# Shaping a nanobody against UPF0250 protein MESMUL_06280

A tyrosine sits on a helix of our target, offering a binder its broad aromatic ring. The target is UPF0250 protein MESMUL_06280 from Sutterellaceae, possibly a single domain of it, and our binder is a nanobody. Every structure and outcome you will meet was computed, and none was measured.

The target: MASSDSEKLLKFPSLFPIKVVGVAREGFTSEIHACVLDLVPDFDPESLENRLSSKGNYQSVTVRVIAQSQEHLDQIYLALNKIDGVKFIL

The starting nanobody: QVQLQESGGGSVQPGGSLTLSCAASGYTSSIATMGWFRQAPGKENEGVAAIISVASFITYADSVKGRFTISRDNAKDTVYLRMNSLKPEDTAIYYCASLVYDSSTAEHIEYWGQGTQVTVSS

Here is the predicted structure of the unmutated complex.
Amino acid sequence: MASSDSEKLLKFPSLFPIKVVGVAREGFTSEIHACVLDLVPDFDPESLENRLSSKGNYQSVTVRVIAQSQEHLDQIYLALNKIDGVKFIL
Amino acid sequence: QVQLQESGGGSVQPGGSLTLSCAASGYTSSIATMGWFRQAPGKENEGVAAIISVASFITYADSVKGRFTISRDNAKDTVYLRMNSLKPEDTAIYYCASLVYDSSTAEHIEYWGQGTQVTVSS
Repeated sequence: MASSDSEKLLKFPSLFPIKVVGVAREGFTSEIHACVLDLVPDFDPESLENRLSSKGNYQSVTVRVIAQSQEHLDQIYLALNKIDGVKFIL
Repeated sequence: QVQLQESGGGSVQPGGSLTLSCAASGYTSSIATMGWFRQAPGKENEGVAAIISVASFITYADSVKGRFTISRDNAKDTVYLRMNSLKPEDTAIYYCASLVYDSSTAEHIEYWGQGTQVTVSS
């Protein structure tokens, strides 16, 4: 039924919490921050959350971004995935 | 209330295959991202695979690339993880996670399932 597809379309603009997981290293958070600012000029850097895994081998950085469109969201994911040390994005 | 239910776990010999399912229910809005994490005893929780609802971006952990395939059945709001060429190192509890839009806050909220056990041993 076409109605279920239209009800499940992504809504824009809207807030997306993007979790970027990578090998813990100096500069990981700042590179993610710079990447996001380039694509989301109104990004609030104080909203960025940074956590180490329980054993300290991995770092999880969550950025909360207002994406304007599907293309914009895709660009953000693609750019984050290119950062050195990124292992997974959710 | 949003709920995620994993299924399809079990025991298999090395080289075997399993398919995990994650069914979402209790939502009234779009699901943006669905993915799988796993945690083995004594190991850190790690991301395995994720799919964005438009299927334009799929992420796999390096350790499963080429062996695991994530897919989504849009008609059923279900995500699958087809796991081939399983190794003892793949033994873990596998968790489903998703981002679901909440119209009252204009945010996507993260939800997790309860987990399903996968055991790979000879």

Numbering runs sequentially along each chain, without an antibody scheme. Substitutions are always in the nanobody, and each variant was built on, and compared with, the best design so far.

## 1. Positions 32 and 110

We began with p.Ala32Ile in CDR1 and p.Glu110Ala in CDR3, and predicted binding was weaker. Ala32 had rested against target Phe16, while Glu110 grazed target Lys19 and Leu90. The variant could not be placed reliably, so either added bulk or lost charge may have mattered. We kept the starting design.

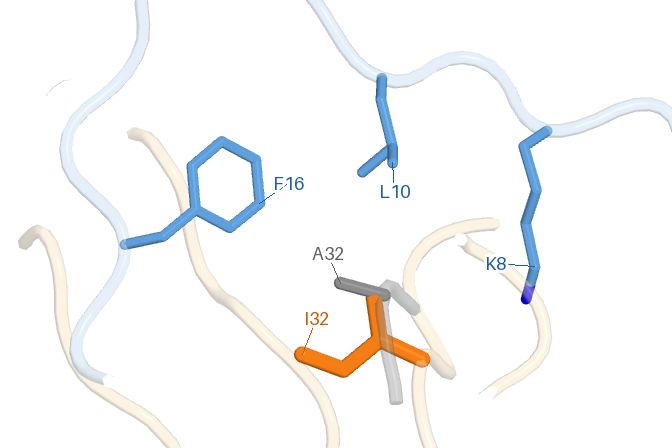
Here is p.Ala32Ile near target Lys8, Leu10 and Phe16, with the old side chain gray, the new one orange and target residues blue. In every panel, a dashed line is a polar contact in that particular model; the text goes by what most predictions agree on, which may be fewer bonds.

## 2. Positions 99 and 101

With p.Leu99Tyr and p.Tyr101Phe in CDR3, predicted affinity held level. Tyr99 kept leucine's contact with target Pro17 and also reached Leu90, but Phe101 gave up the tyrosine's contacts with target Lys11 and Ser14. Gains and losses perhaps cancelled, and neither substitution stayed.

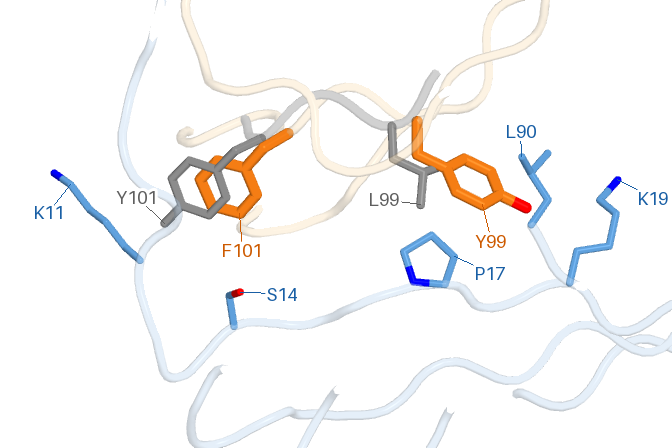
This shows p.Leu99Tyr and p.Tyr101Phe with target Lys11, Ser14, Pro17 and Leu90.

## 3. Positions 35 and 56

Combining p.Gly35Asp in CDR1 with p.Ser56Asn in CDR2 made a poorer predicted binder, which we dropped. Gly35 had brushed target Leu90, and Ser56 had hydrogen-bonded to target Asp74. No dependable arrangement emerged, though a charge beside a greasy leucine is a plausible culprit.

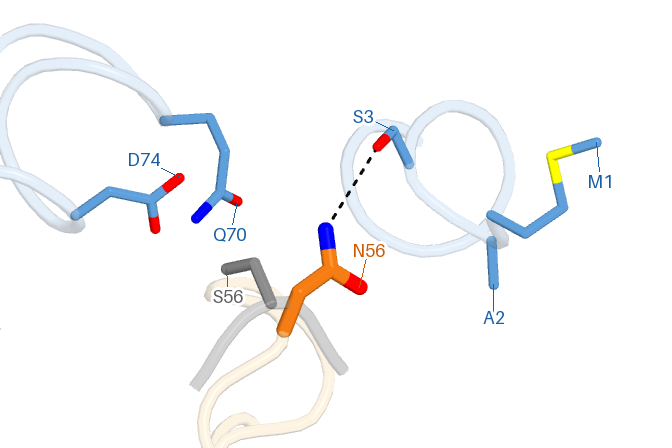
We see p.Ser56Asn near target Gln70 and Asp74.

## 4. Positions 56 and 101

After p.Ser56Gly and p.Tyr101Leu, the modelled interface was about as good as before. Glycine gave up the hydrogen bond to target Asp74, and as the nanobody shifted, Leu101 met target Leu15 and Pro17 in place of Lys11 and Ser14. That hydrogen bond seemed dispensable, but the starting design stood.

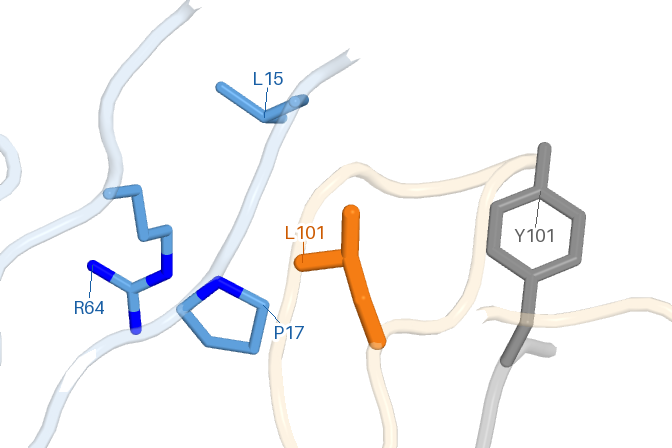
This is p.Tyr101Leu with target Leu15, Pro17 and Arg64, the old binder laid onto the new pose.

## 5. Positions 30 and 32

In CDR1, p.Ser30Thr and p.Ala32Gly left predicted binding essentially unchanged. Both positions let go, the first of target Lys8, Leu9 and Leu10, the second of Phe16. The nanobody resettled with its Leu99 against target Ile18 and Leu90, which may have compensated. We kept neither.

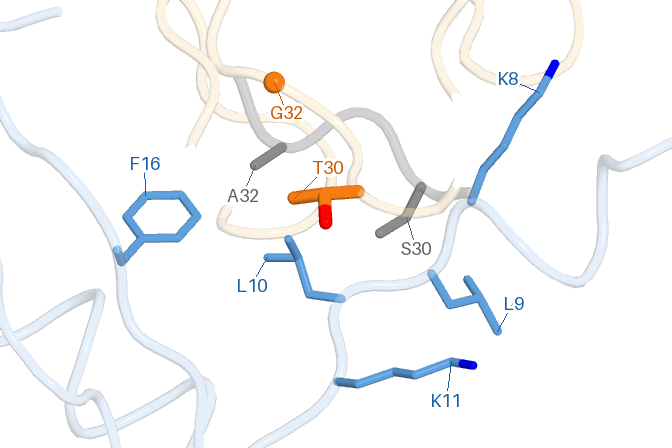
Here p.Ser30Thr and p.Ala32Gly appear with target Lys8, Leu9, Leu10 and Phe16.

## 6. Positions 29 and 56

Predicted affinity stayed flat with p.Ser29Gly and p.Ser56Lys. Position 29, in CDR1, had no lasting contact either way. Lys56 turned the hydrogen bond with target Asp74 into a salt bridge, but exposed ion pairs often gain little over contact with water. Neither was adopted.

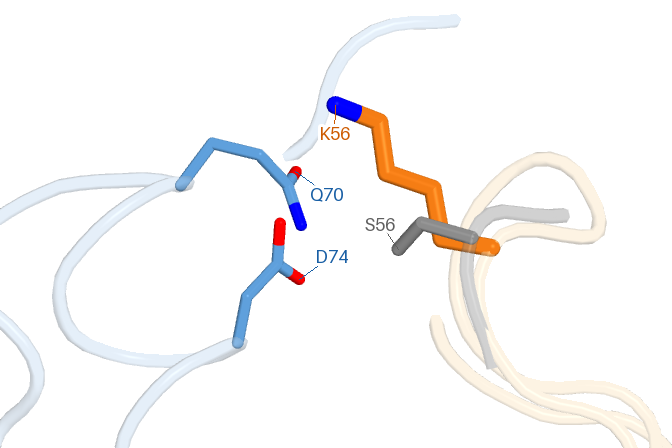
The view shows p.Ser56Lys beside target Gln70 and Asp74.

## 7. Positions 56 and 57

When p.Ser56Lys came with p.Phe57Thr, the modelled interface deteriorated, and the nanobody's position became uncertain. Phe57, in CDR2, had lain across target Tyr77, Leu78 and Asn81. Since the lysine had just been tolerated, losing that ring was the likelier cause. We discarded the pair.

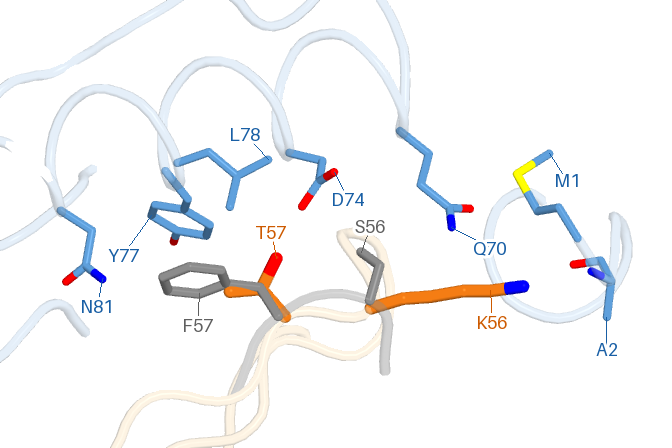
These are p.Phe57Thr and p.Ser56Lys with target Asp74, Tyr77, Leu78 and Asn81.

## 8. Positions 33 and 110

A variant carrying p.Thr33Ile in CDR1 and p.Glu110Leu was less likely to bind, by the model, and was set aside. Thr33 had leaned on target Leu90, and no trustworthy new contacts emerged. Both variants lacking Glu110 had now lost ground, hinting that its charge near target Lys19 helped, though neither isolated it.

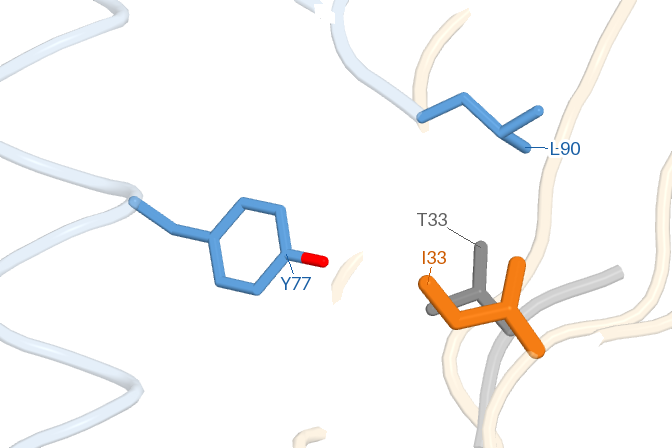
Here is p.Thr33Ile near target Tyr77 and Leu90.

## 9. Positions 31, 52 and 53

With p.Ile31Arg in CDR1, plus p.Ile52Glu and p.Ser53Asp in CDR2, predicted affinity fell sharply. The nanobody's Ile31 and Ser53 had skimmed target Leu10, and Ile52 had sat against target Tyr77. Charges probably suited this oily surface badly, although the model offered no firm placement to confirm it. All were rejected.

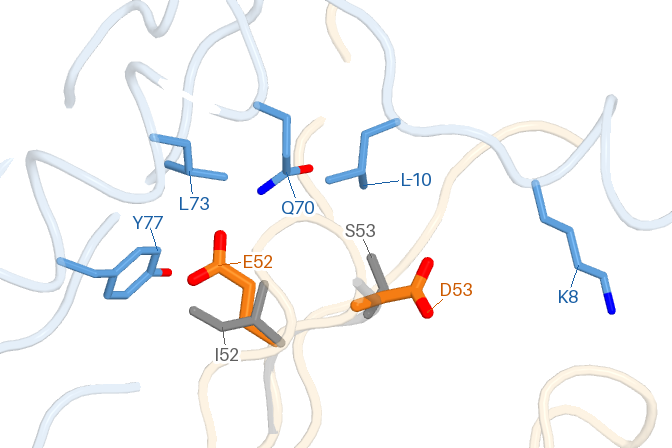
This shows p.Ile52Glu and p.Ser53Asp with target Leu10, Leu73 and Tyr77, the variant laid onto the earlier pose.

## 10. Positions 53 and 56

Introducing p.Ser53Phe and p.Ser56Arg made predicted binding stronger. Curiously, Phe53 found no stable partner, and Arg56 only grazed target Gln70 and Asp74, without serine's hydrogen bond. The nanobody shifted, however: its Val54 met target Leu10 and made a backbone hydrogen bond to Gln70, while its Ala55 reached target Tyr77. Reseating CDR2 may have supplied the gain. This became the best design so far.

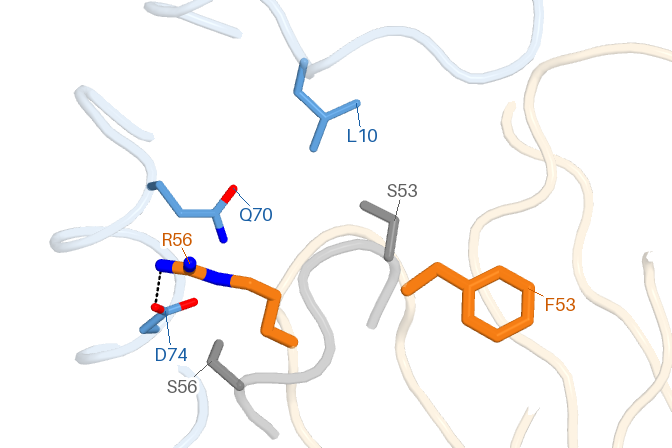
We see p.Ser56Arg and p.Ser53Phe with target Leu10, Gln70 and Asp74.

## 11. Positions 29, 50 and 52

Together, p.Ser29Leu, p.Ala50Tyr and p.Ile52Asp gave a much poorer predicted binder, with no credible placement. Ser29 had been free, but CDR2's Ala50 had touched target Phe88, and Ile52 target Tyr77 and Leu90. Crowding at 50 or a buried charge at 52 could explain it. None was retained.

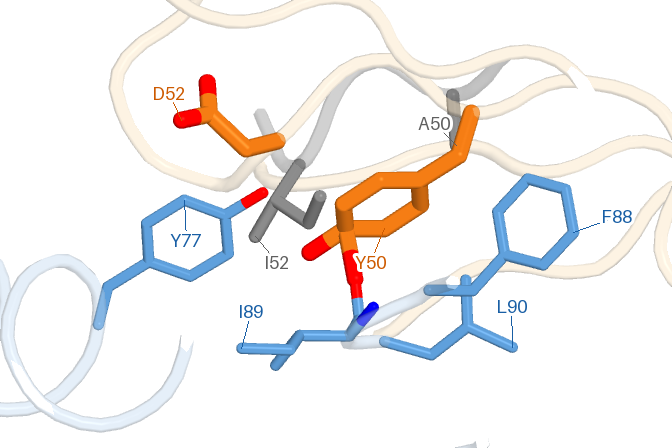
Here are p.Ala50Tyr and p.Ile52Asp with target Tyr77, Phe88 and Leu90.

## 12. Positions 29, 57 and 59

Predicted binding weakened with p.Ser29Phe, p.Phe57Leu and p.Thr59Lys. Phe29 made no lasting contact, and Lys59, in CDR2, touched target Phe88 as threonine had. In a shifted arrangement, Leu57 held target Leu78 but lost Tyr77 and Asn81, again suggesting that the ring mattered. We left these behind.

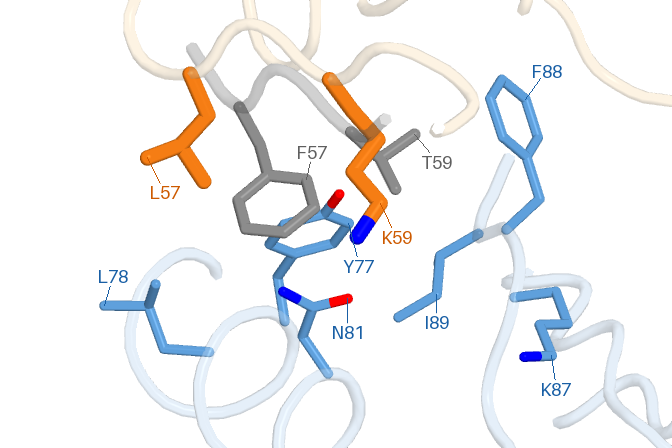
This view has p.Thr59Lys and p.Phe57Leu with target Tyr77, Leu78, Asn81 and Phe88.

## 13. Positions 33, 101 and 107

With p.Thr33Ile, p.Tyr101Leu and p.Glu107Lys, the modelled interface improved greatly. Ile33 firmed up what had become a glancing contact with target Leu90. Leu101 kept the tyrosine's contacts with target Phe16 and Pro17, though not its hydrogen bond to the Leu15 backbone. In CDR3, Lys107 forfeited a salt bridge with target Arg64, but neighbouring Ala106 gained contact and a backbone hydrogen bond there.

Ile33 and Leu101 had each appeared earlier without a gain, so context probably mattered. All three were carried forward.

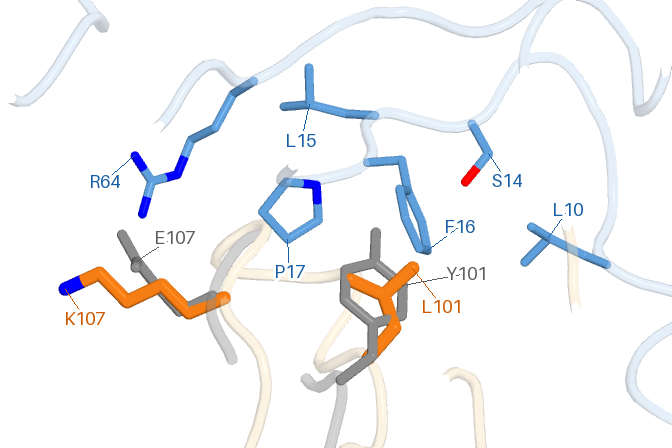
Here p.Tyr101Leu and p.Glu107Lys appear with target Leu15, Phe16, Pro17 and Arg64.

## 14. Positions 56 and 107

Next came p.Arg56Pro and the reversal p.Lys107Glu, and predicted affinity fell. Arg56 had by now formed a salt bridge with target Asp74, which proline could not keep, and nanobody Val54 lost target Leu73. Glu107 merely brushed target Pro17 and Arg64, as lysine had, without regaining its salt bridge. The loss may have lain in CDR2, and we kept neither substitution.

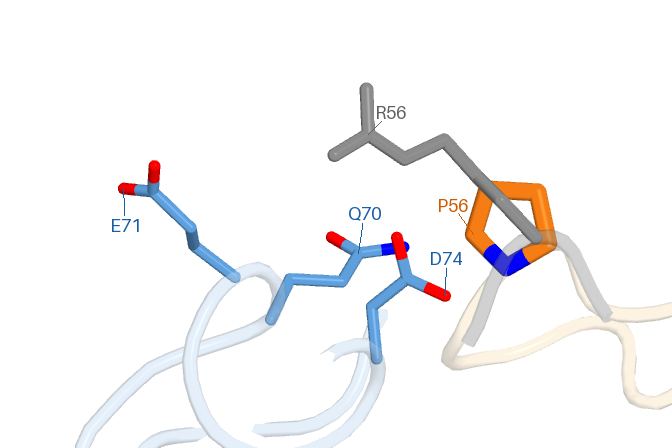
This is p.Arg56Pro beside target Gln70, Glu71 and Asp74.

## 15. Positions 101 and 107

Predicted binding was far weaker with p.Leu101Trp and p.Lys107Val. Trp101 added target Leu15 to Phe16 and Pro17, yet Val107 lost its light touch on target Arg64, and nanobody Ala106 lost its hold there too. Perhaps the larger ring or the branched valine disturbed the loop. The pair was dropped.

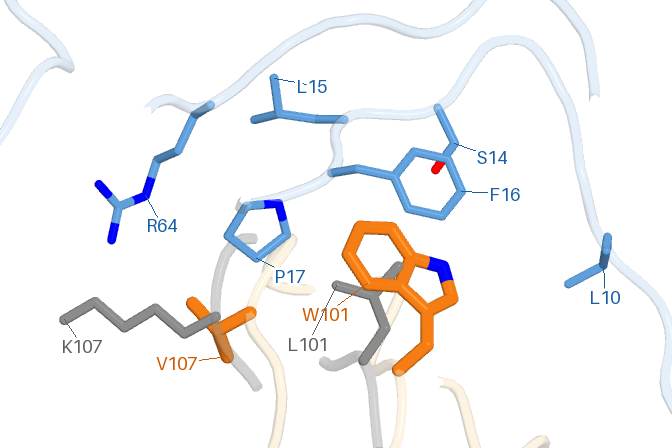
We see p.Leu101Trp and p.Lys107Val with target Leu15, Phe16, Pro17 and Arg64.

## 16. Positions 50 and 52

By the model, p.Ala50Leu with p.Ile52Trp was much less likely to bind. Ala50 had fitted against target Phe88, and Ile52 against target Tyr77 and Leu90, but the variant found no convincing position. Both replacements were hydrophobic, so size was the likely problem here. We kept the smaller residues.

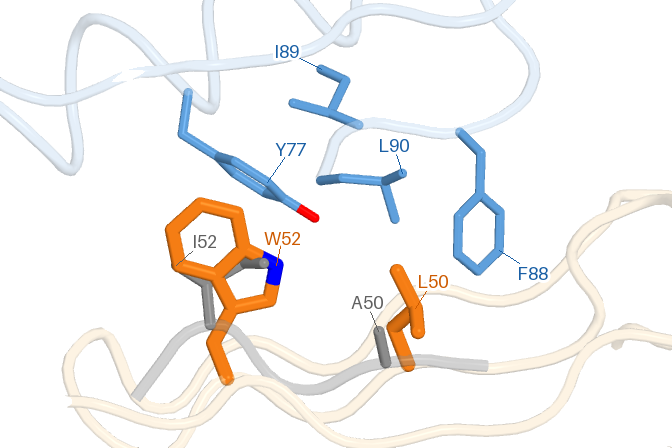
Here are p.Ile52Trp and p.Ala50Leu with target Tyr77, Phe88 and Leu90.

## 17. Positions 32 and 99

With p.Ala32Val and p.Leu99Phe, predicted affinity rose. Val32 kept alanine's contact with target Phe16, and Phe99 reached target Leu90 where leucine no longer had a steady partner. Fuller hydrophobic packing may have helped, although Tyr99 had earlier reached Leu90 without a net gain. Both substitutions stayed.

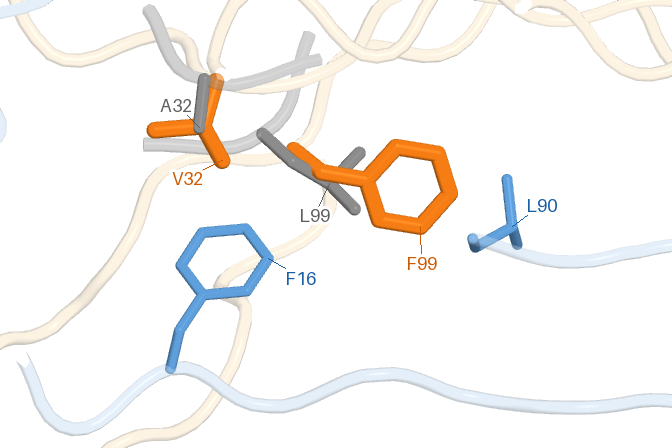
This shows p.Ala32Val and p.Leu99Phe with target Phe16 and Leu90.

## What this target wants

That variant was the best overall, a far better predicted binder than the start. It carried p.Ala32Val, p.Thr33Ile, p.Ser53Phe, p.Ser56Arg, p.Leu99Phe, p.Tyr101Leu and p.Glu107Lys.

The final nanobody: QVQLQESGGGSVQPGGSLTLSCAASGYTSSIVIMGWFRQAPGKENEGVAAIIFVARFITYADSVKGRFTISRDNAKDTVYLRMNSLKPEDTAIYYCASFVLDSSTAKHIEYWGQGTQVTVSS

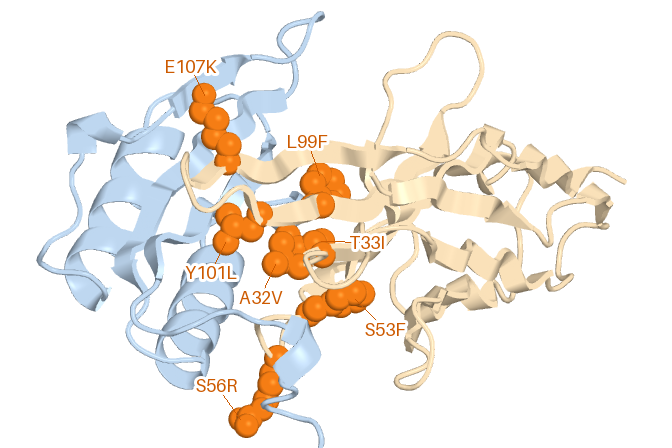
The whole final complex has the target pale blue, the binder pale orange and side chains that differ from the start as orange spheres.

The predictions favored a close-fitting hydrophobic core. On the target's helix, that meant an aromatic nanobody residue at 57 across Tyr77, Leu78 and Asn81, with Ile52, Val54 and Ala55 alongside. The nanobody's Ile33, Phe37 and Phe99 surrounded target Leu90, its small Ala50 met target Phe88, and its medium-sized Val32 and Leu101 covered target Phe16, with Leu101 also on Pro17.

Around that core, the favored design paired nanobody Arg56 with target Asp74, nanobody Asp62 with target Lys87, and the backbone of nanobody Ala106 with target Arg64. Its Lys107 sat near that same arginine, so charge matching alone was a poor guide.

Because substitutions always came in groups, the warnings are inferences too. The predictions argued against bulk at nanobody position 50, acids or tryptophan at 52, a charge at 35, tryptophan at 101 paired with valine at 107, and giving up either Glu110 or the ring at 57.